# Mutating a nanobody against a Nocardia HPr family phosphocarrier protein

The target was an HPr family phosphocarrier protein from Nocardia.

Target sequence: MYYEQVTVAGGLTAVDAEELAQVAGRYRARVTFTAHGRSVHAPVLPYCWDVLRVAAGDTVAVTVEAGPSADEERAALREVAARLGTFAPAQEPKTRSTTALARRVMRR

Starting nanobody: QVQLQESGGGLVQAGGSLRLSCATSTHTYSTSSVAWFRQAPGKEREFVAVLVFTGGRTDYANSVKNRFTISRDNAKNTVYLQMNSLKPEDTAVYYCAARTRTRGGGRPRSSVNWGQGTQVTVSS

Computed backbone of the complex, before any changes:
Amino acid sequence: MYYEQVTVAGGLTAVDAEELAQVAGRYRARVTFTAHGRSVHAPVLPYCWDVLRVAAGDTVAVTVEAGPSADEERAALREVAARLGTFAPAQEPKTRSTTALARRVMRR
Amino acid sequence: QVQLQESGGGLVQAGGSLRLSCATSTHTYSTSSVAWFRQAPGKEREFVAVLVFTGGRTDYANSVKNRFTISRDNAKNTVYLQMNSLKPEDTAVYYCAARTRTRGGGRPRSSVNWGQGTQVTVSS
Repeated sequence: MYYEQVTVAGGLTAVDAEELAQVAGRYRARVTFTAHGRSVHAPVLPYCWDVLRVAAGDTVAVTVEAGPSADEERAALREVAARLGTFAPAQEPKTRSTTALARRVMRR
Repeated sequence: QVQLQESGGGLVQAGGSLRLSCATSTHTYSTSSVAWFRQAPGKEREFVAVLVFTGGRTDYANSVKNRFTISRDNAKNTVYLQMNSLKPEDTAVYYCAARTRTRGGGRPRSSVNWGQGTQVTVSS
């Protein structure tokens, strides 16, 4: 069994839940996500990701167990934790100054 | 639109058994998983079981492990929930849900569709 806590920079979305389930699904190991005292297994996450109530700055615990080998369990943990690490905070739109030719000055 | 049809609910005595069915014959997309959820009056909908079609992997809520079994009949596009050793605490409306692969794109997307529910009542 392998375990890691990941502090996320952004909230969990439906797209994140689908991608986490897909990453975990590459492995035979059981992957479980825990936040705020609730746990959801990776294949279930697309159905009820919102019950974890993960927001920016929260810690998500990842548990990996019952894999065919320690190497697979470590690989599963590494990939899932990496995907959690890609959560991004909500971005405010920022007008970019473009140095493109004058014909693009009308871009908003 | 994906349509799901649950059946097999009813009234049963504690210790008894029921088998729920979830027919998915109305949709044309590849289904990647089917899950059962349940909701008792005044409670949140809770996870019961999931079957991942690729590889046949299953998972269960701790409260139903070793009593409930999720299975699939590929020939009939039907997923079952065998419920044994039923307890009054299992009384709820049971819903099936299916996760289907969405069209196109490089990013993963899913469509989760829910059935109408079937009542299971376990009397003591």

Nothing was measured in the lab: all structures and effects on binding below are computed predictions.

## 1. V50A/R57Y

V50A/R57Y ranked far lower than the starting sequence, which remained the parent. In CDR2, Val50 had covered target Pro43 and Val44, whereas the shorter alanine reached only Pro43. Tyr57 traded the arginine's contact with target Arg28 for Ala42 and Pro43. The pose shifted, and new hydrogen bonds to target Glu18 and Tyr47 apparently did not compensate.

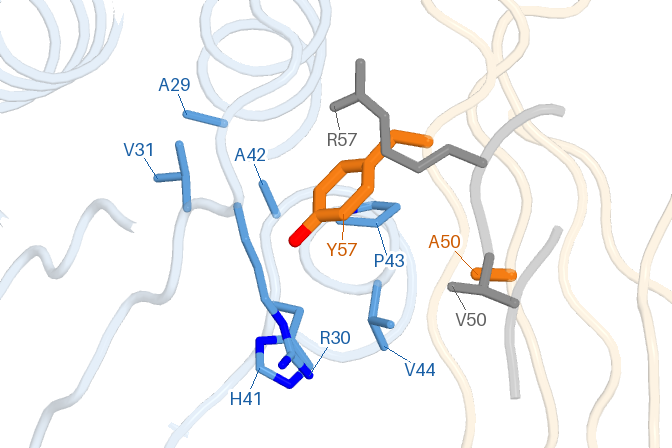
V50A/R57Y near target His41, Ala42, Pro43 and Val44, with old side chains gray, new ones orange and target residues blue. In every panel, a dashed line is a polar contact in that particular model; the text follows the consensus of the predictions, so the two can differ.

## 2. T31V/S110Y

T31V/S110Y was predicted to strengthen binding and became the parent sequence. In CDR3, Ser110 had hydrogen-bonded to target Glu18. The larger tyrosine lay against both Glu18 and Gln22 and hydrogen-bonded to Gln22, while in the shifted pose binder Trp114 met target Tyr47. CDR1 position 31 had no stable contact before or after, so Tyr110 was the likelier contributor, though it was not tested alone.

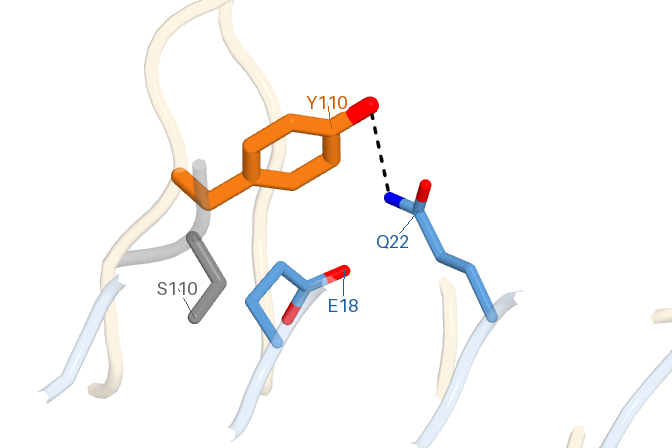
S110Y beside target Glu18 and Gln22, with the old binder overlaid on the new pose.

## 3. S33H/A35G

Predicted affinity was much lower with S33H/A35G, and the pair was dropped. Both CDR1 residues had engaged target Tyr47, Ser33 through hydrogen bonds and Ala35 through packing. The variant could not be placed reliably. Histidine may have crowded the tyrosine, while glycine removed a methyl group that had supported it.

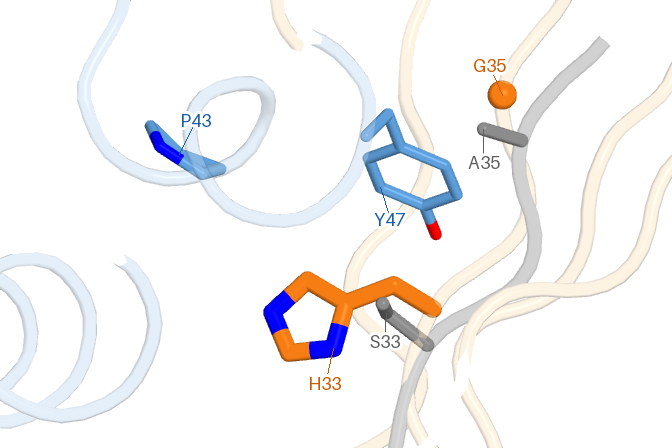
S33H/A35G with target Pro43 and Tyr47.

## 4. A97V/Y110G

A97V/Y110G, both in CDR3, was expected to reduce affinity sharply and was not kept. Val97 touched target Tyr47 as alanine had, but Gly110, lacking a side chain, lost target Gln22 and only grazed Glu18. The pose moved, separating binder Val112 from target Pro46 and binder Trp114 from Tyr47. Either the missing ring or the added bulk at 97 could have been responsible.

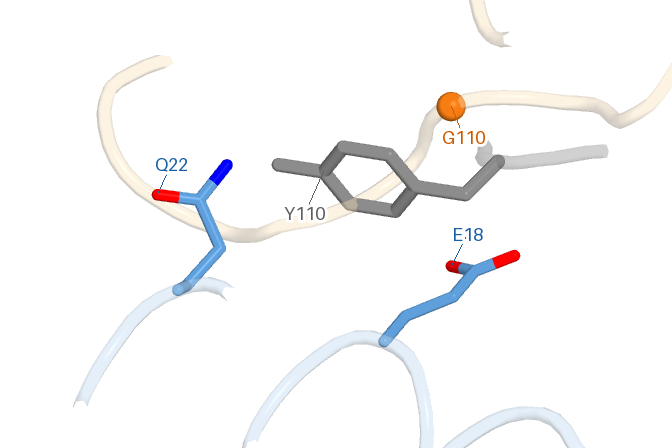
Y110G beside target Glu18 and Gln22.

## 5. V34S/G55D

V34S/G55D ranked higher and joined T31V/S110Y in the parent sequence. In CDR1, Val34 had only brushed target Tyr47, whereas Ser34 made a backbone hydrogen bond to it. Binder Val50 also regained its contacts with target Pro43 and Val44. CDR2 position 55 made no lasting contact as either residue. A subtle resettling around Tyr47 was plausible, but neither mutation was isolated.

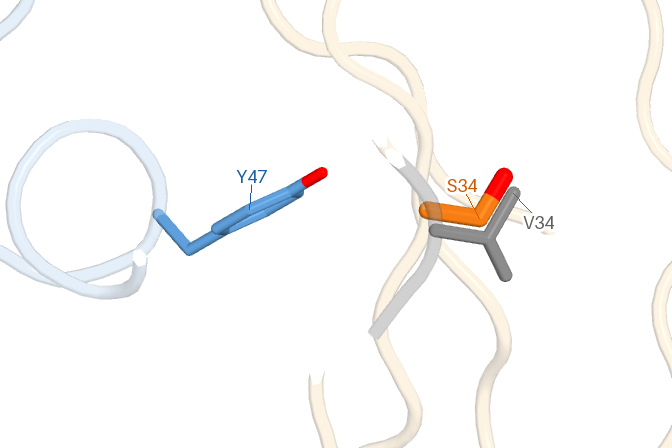
V34S beside target Tyr47.

## 6. V50F/R99L

V50F/R99L was predicted to be very damaging, so the parent sequence stood. Arg99 in CDR3 had formed a salt bridge with target Glu18 and rested against Pro46 and Tyr47. Leucine kept the Pro46 contact and the backbone hydrogen bond to Tyr47, but lost the salt bridge and the Tyr47 packing, suggesting that charge and length mattered. Phe50 still reached target Pro43 and Val44. Binder Asp59 left target His41, and a new salt bridge from binder Arg107 to target Glu19 did not rescue the variant.

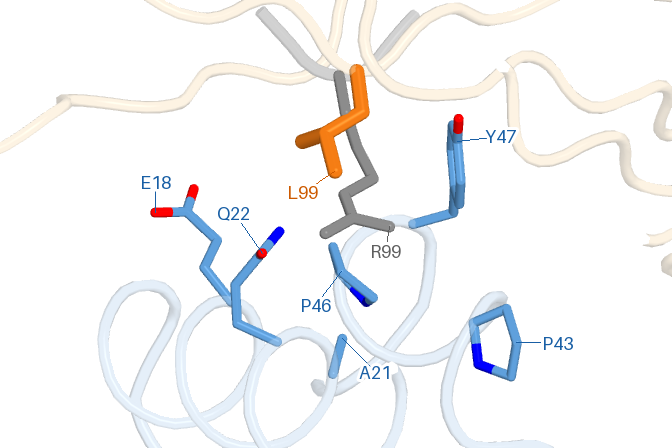
R99L among target Glu18, Pro46, Tyr47 and their neighbors.

## 7. Y110S/V112L

With Y110S/V112L, predicted affinity was lower, and neither mutation was retained. Returning to Ser110 restored the hydrogen bond to target Glu18 but gave up Gln22. Further along CDR3, Val112 had touched target Pro46 and Tyr47, while leucine reached only Tyr47. Both mutations thus covered less of the target, which probably explained the drop.

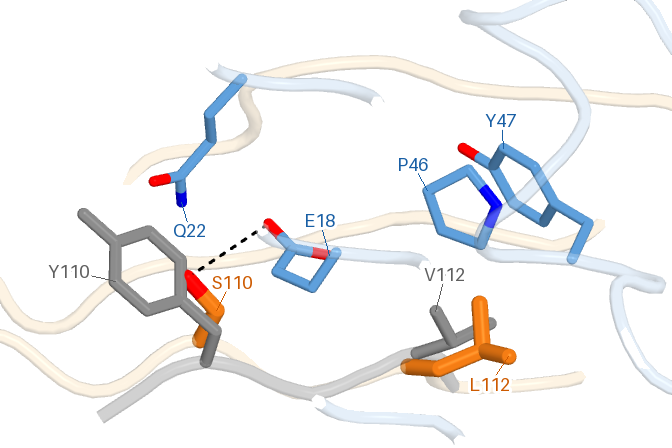
Y110S/V112L with target Glu18, Gln22, Pro46 and Tyr47, the old binder overlaid on the new pose.

## 8. S33K/V50S

S33K/V50S ranked far below the parent sequence and was discarded. No trustworthy pose emerged, leaving only the old contacts as clues. Lysine put a long, charged chain where Ser33 had hydrogen-bonded to target Tyr47. Serine put a polar group where Val50 had matched the nonpolar target residues Pro43 and Val44.

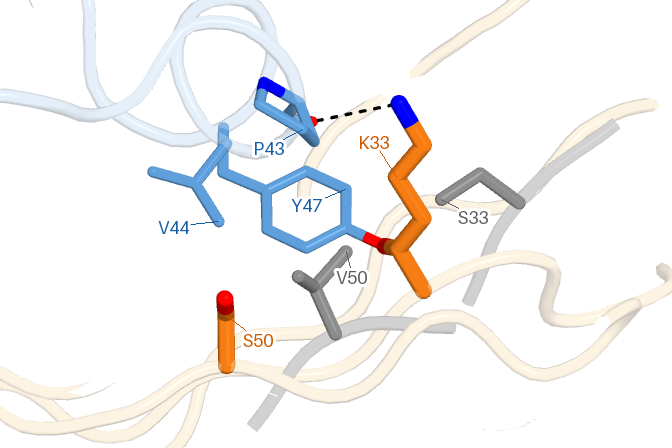
S33K/V50S with target Pro43, Val44 and Tyr47.

## 9. D55P/A97H

D55P/A97H was predicted to weaken binding greatly and was set aside. Position 55 still had no steady partner. His97 touched target Tyr47, but its ring may have needed more room than alanine's methyl group. The pose shifted, and binder Phe37, Tyr110 and Val112 lost their packing against target Cys48, Gln22 and Pro46, respectively. New contacts from binder Arg57 and Arg99 seemed insufficient to offset this.

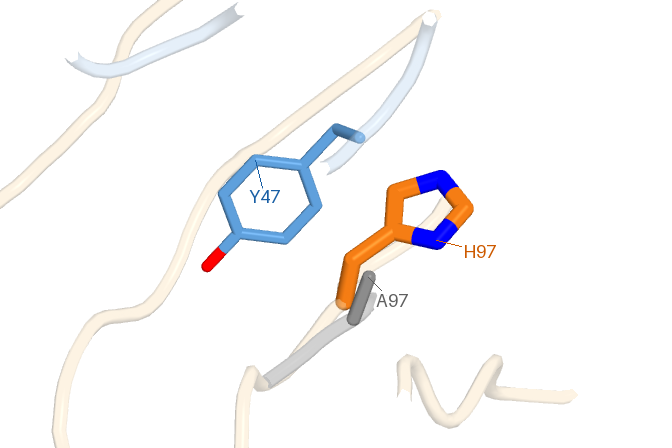
A97H beside target Tyr47.

## 10. S33T/D59R

S33T/D59R ranked lower, leaving the parent sequence unchanged. Thr33 preserved serine's hydrogen bonds to target Tyr47. In CDR2, Arg59 still touched target His41 but replaced aspartate's salt bridge to target Arg30 with a probably repulsive pairing of positive charges. In the altered pose, binder Ser34 and Tyr110 also lost their hydrogen bonds to the target.

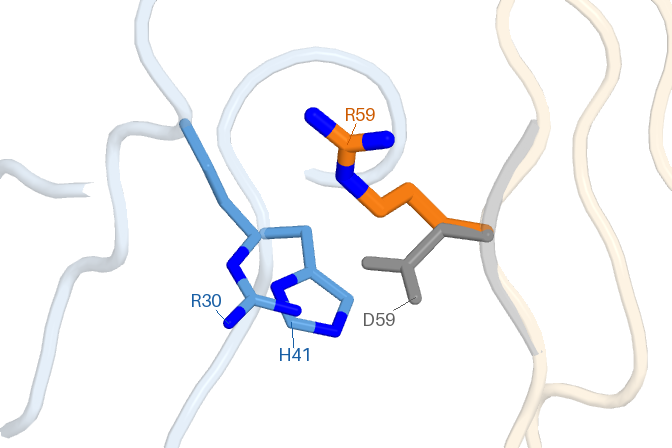
D59R near target Arg30 and His41, with the old binder overlaid on the new pose.

## 11. A35I/R57F

A35I/R57F was expected to reduce affinity substantially and was not adopted. Arg57 had hydrogen-bonded to the backbone of target Tyr27, and phenylalanine, whose ring cannot donate such a bond, leaned on Arg30 and His41 instead. Ile35 stayed against target Tyr47, but its bulk may have disturbed its neighbors: binder Ser34 lost its bond to Tyr47, and binder Val50 left target Pro43. A salt bridge did appear between binder Arg45 and target Asp50.

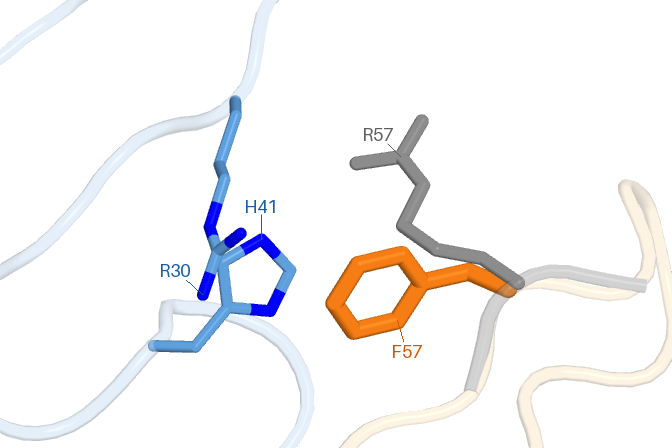
R57F near target Arg30 and His41, with the old binder overlaid on the new pose.

## 12. A35I/V112F

Predicted affinity fell steeply with A35I/V112F, and the parent sequence was retained. Ala35 and Val112 had both bordered target Tyr47, with Val112 also touching Pro46. Enlarging both may have left too little space for the tyrosine, although the pose was too uncertain to show this.

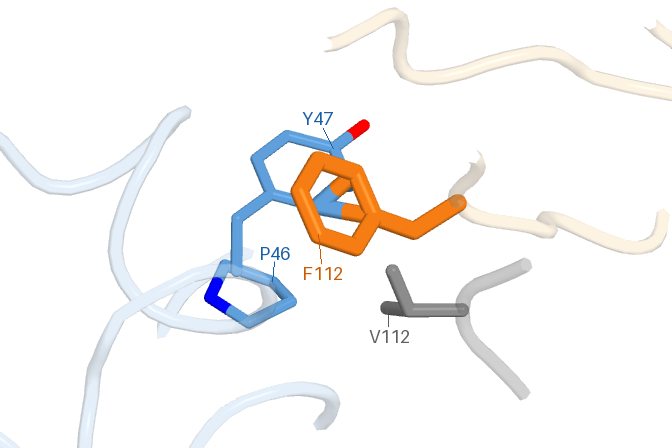
V112F with target Pro46 and Tyr47.

## 13. V52P/V112F

V52P/V112F ranked much lower and was dropped. In CDR2, Val52 had rested on target Pro43, which the new proline hardly reached. Phe112 kept target Tyr47 but lost Pro46. As the pose shifted, binder Arg99 lost its backbone hydrogen bond to Tyr47, and binder Arg45 met target Met106. Proline's rigid backbone and phenylalanine's size were both possible causes.

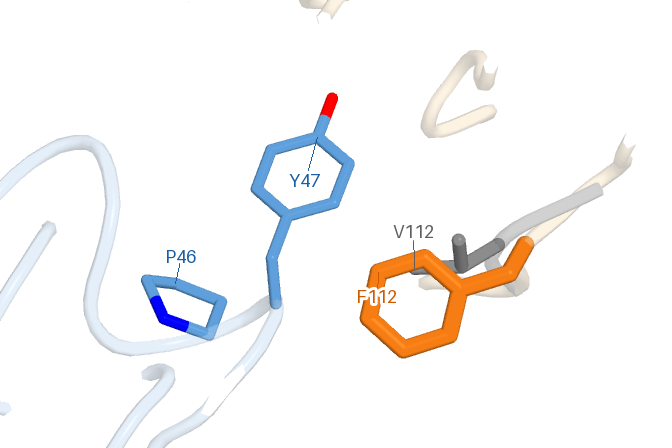
V112F beside target Pro46 and Tyr47, with the old binder overlaid on the new pose.

## 14. D59K/R99I

D59K/R99I was predicted to be highly damaging and went no further. The variant had no reliable binding pose. Asp59 and Arg99 had formed salt bridges with target Arg30 and Glu18, respectively. Lysine reversed one charge and isoleucine removed the other, so lost charge pairing was a likely explanation.

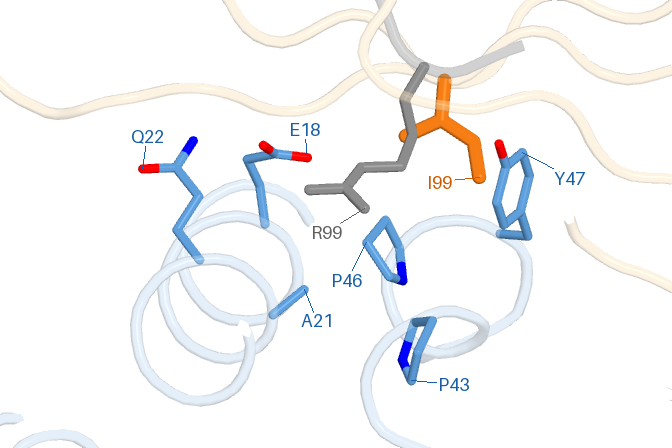
R99I near target Glu18, Pro46 and Tyr47, with the variant overlaid on the earlier design's pose.

## 15. S33Q/S34G

For S33Q/S34G, predicted affinity was far lower, so both serines stayed. Gln33 still hydrogen-bonded to target Tyr47, but the backbone bonds from positions 33 and 34 disappeared. Binder Arg99 also lost its packing against Tyr47, and binder Tyr110 its hydrogen bond to target Gln22. A longer side chain beside a flexible glycine may have unsettled this stretch of CDR1.

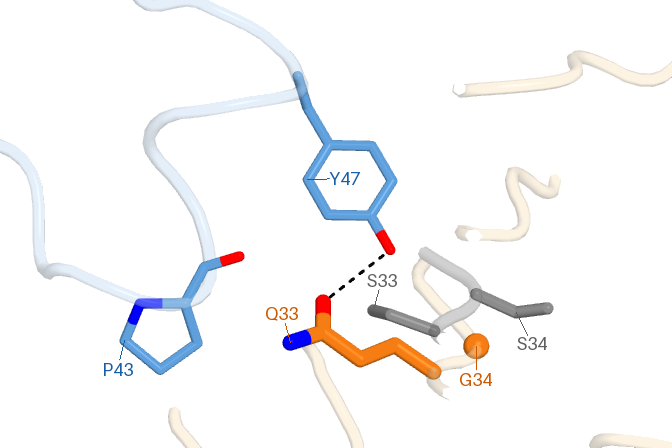
S33Q/S34G with target Pro43 and Tyr47.

## 16. V50W/Y110N

V50W/Y110N was predicted to weaken binding markedly and was rejected. Despite its size, Trp50 touched target Pro43 but not Val44. Asn110 hydrogen-bonded to target Glu18 but lacked tyrosine's packing and its bond to Gln22. Binder Val52 and Arg57 lost target Pro43 and Tyr27, respectively, perhaps because tryptophan crowded CDR2.

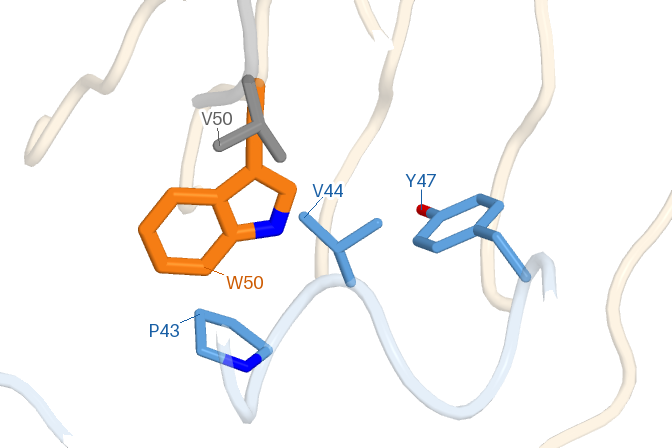
V50W with target Pro43, Val44 and Tyr47.

## The final design and what the predictions favor

The best design was variant 5, carrying T31V/V34S/G55D/S110Y. It ranked far higher than the starting nanobody, and its interface was predicted with confidence.

Final sequence: QVQLQESGGGLVQAGGSLRLSCATSTHTYSVSSSAWFRQAPGKEREFVAVLVFTDGRTDYANSVKNRFTISRDNAKNTVYLQMNSLKPEDTAVYYCAARTRTRGGGRPRYSVNWGQGTQVTVSS

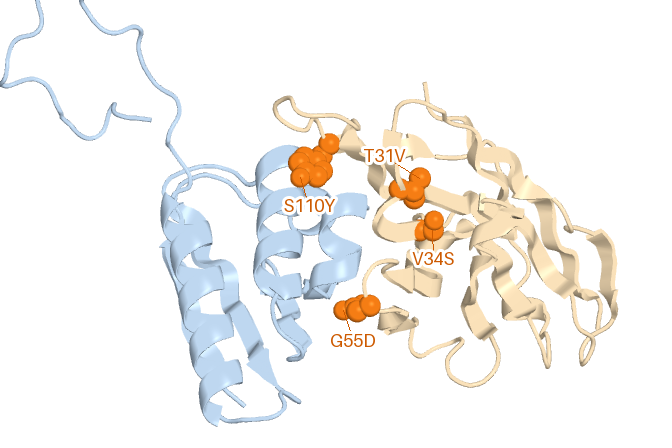
The final complex, with the target pale blue, the binder pale orange and side chains that differ from the start as orange spheres.

Because mutations came in pairs, preferences at single positions are inferences. Above all, the predictions favored a close fit around target Tyr47. Binder Ser33, Ser34 and Arg99 supplied hydrogen bonds, small Ala35 and Ala97 left room for the ring, and Phe37, Val112 and Trp114 surrounded it. Next to this site, binder Val50, Val52 and Phe47 gave target Pro43 and Val44 a nonpolar surface, and variants with either smaller or larger residues at 50 ranked lower.

Around that core, the predictions favored a long, positive Arg99 facing target Glu18, a negative Asp59 facing target Arg30, and a hydrogen-bond donor at 57 near the backbone of target Tyr27. At binder position 110 they favored tyrosine, which spanned target Glu18 and Gln22. They argued against extra bulk at binder positions 33, 35, 97 and 112, against glycine or proline in place of contacting residues, and against removing or reversing the charges at 59 and 99.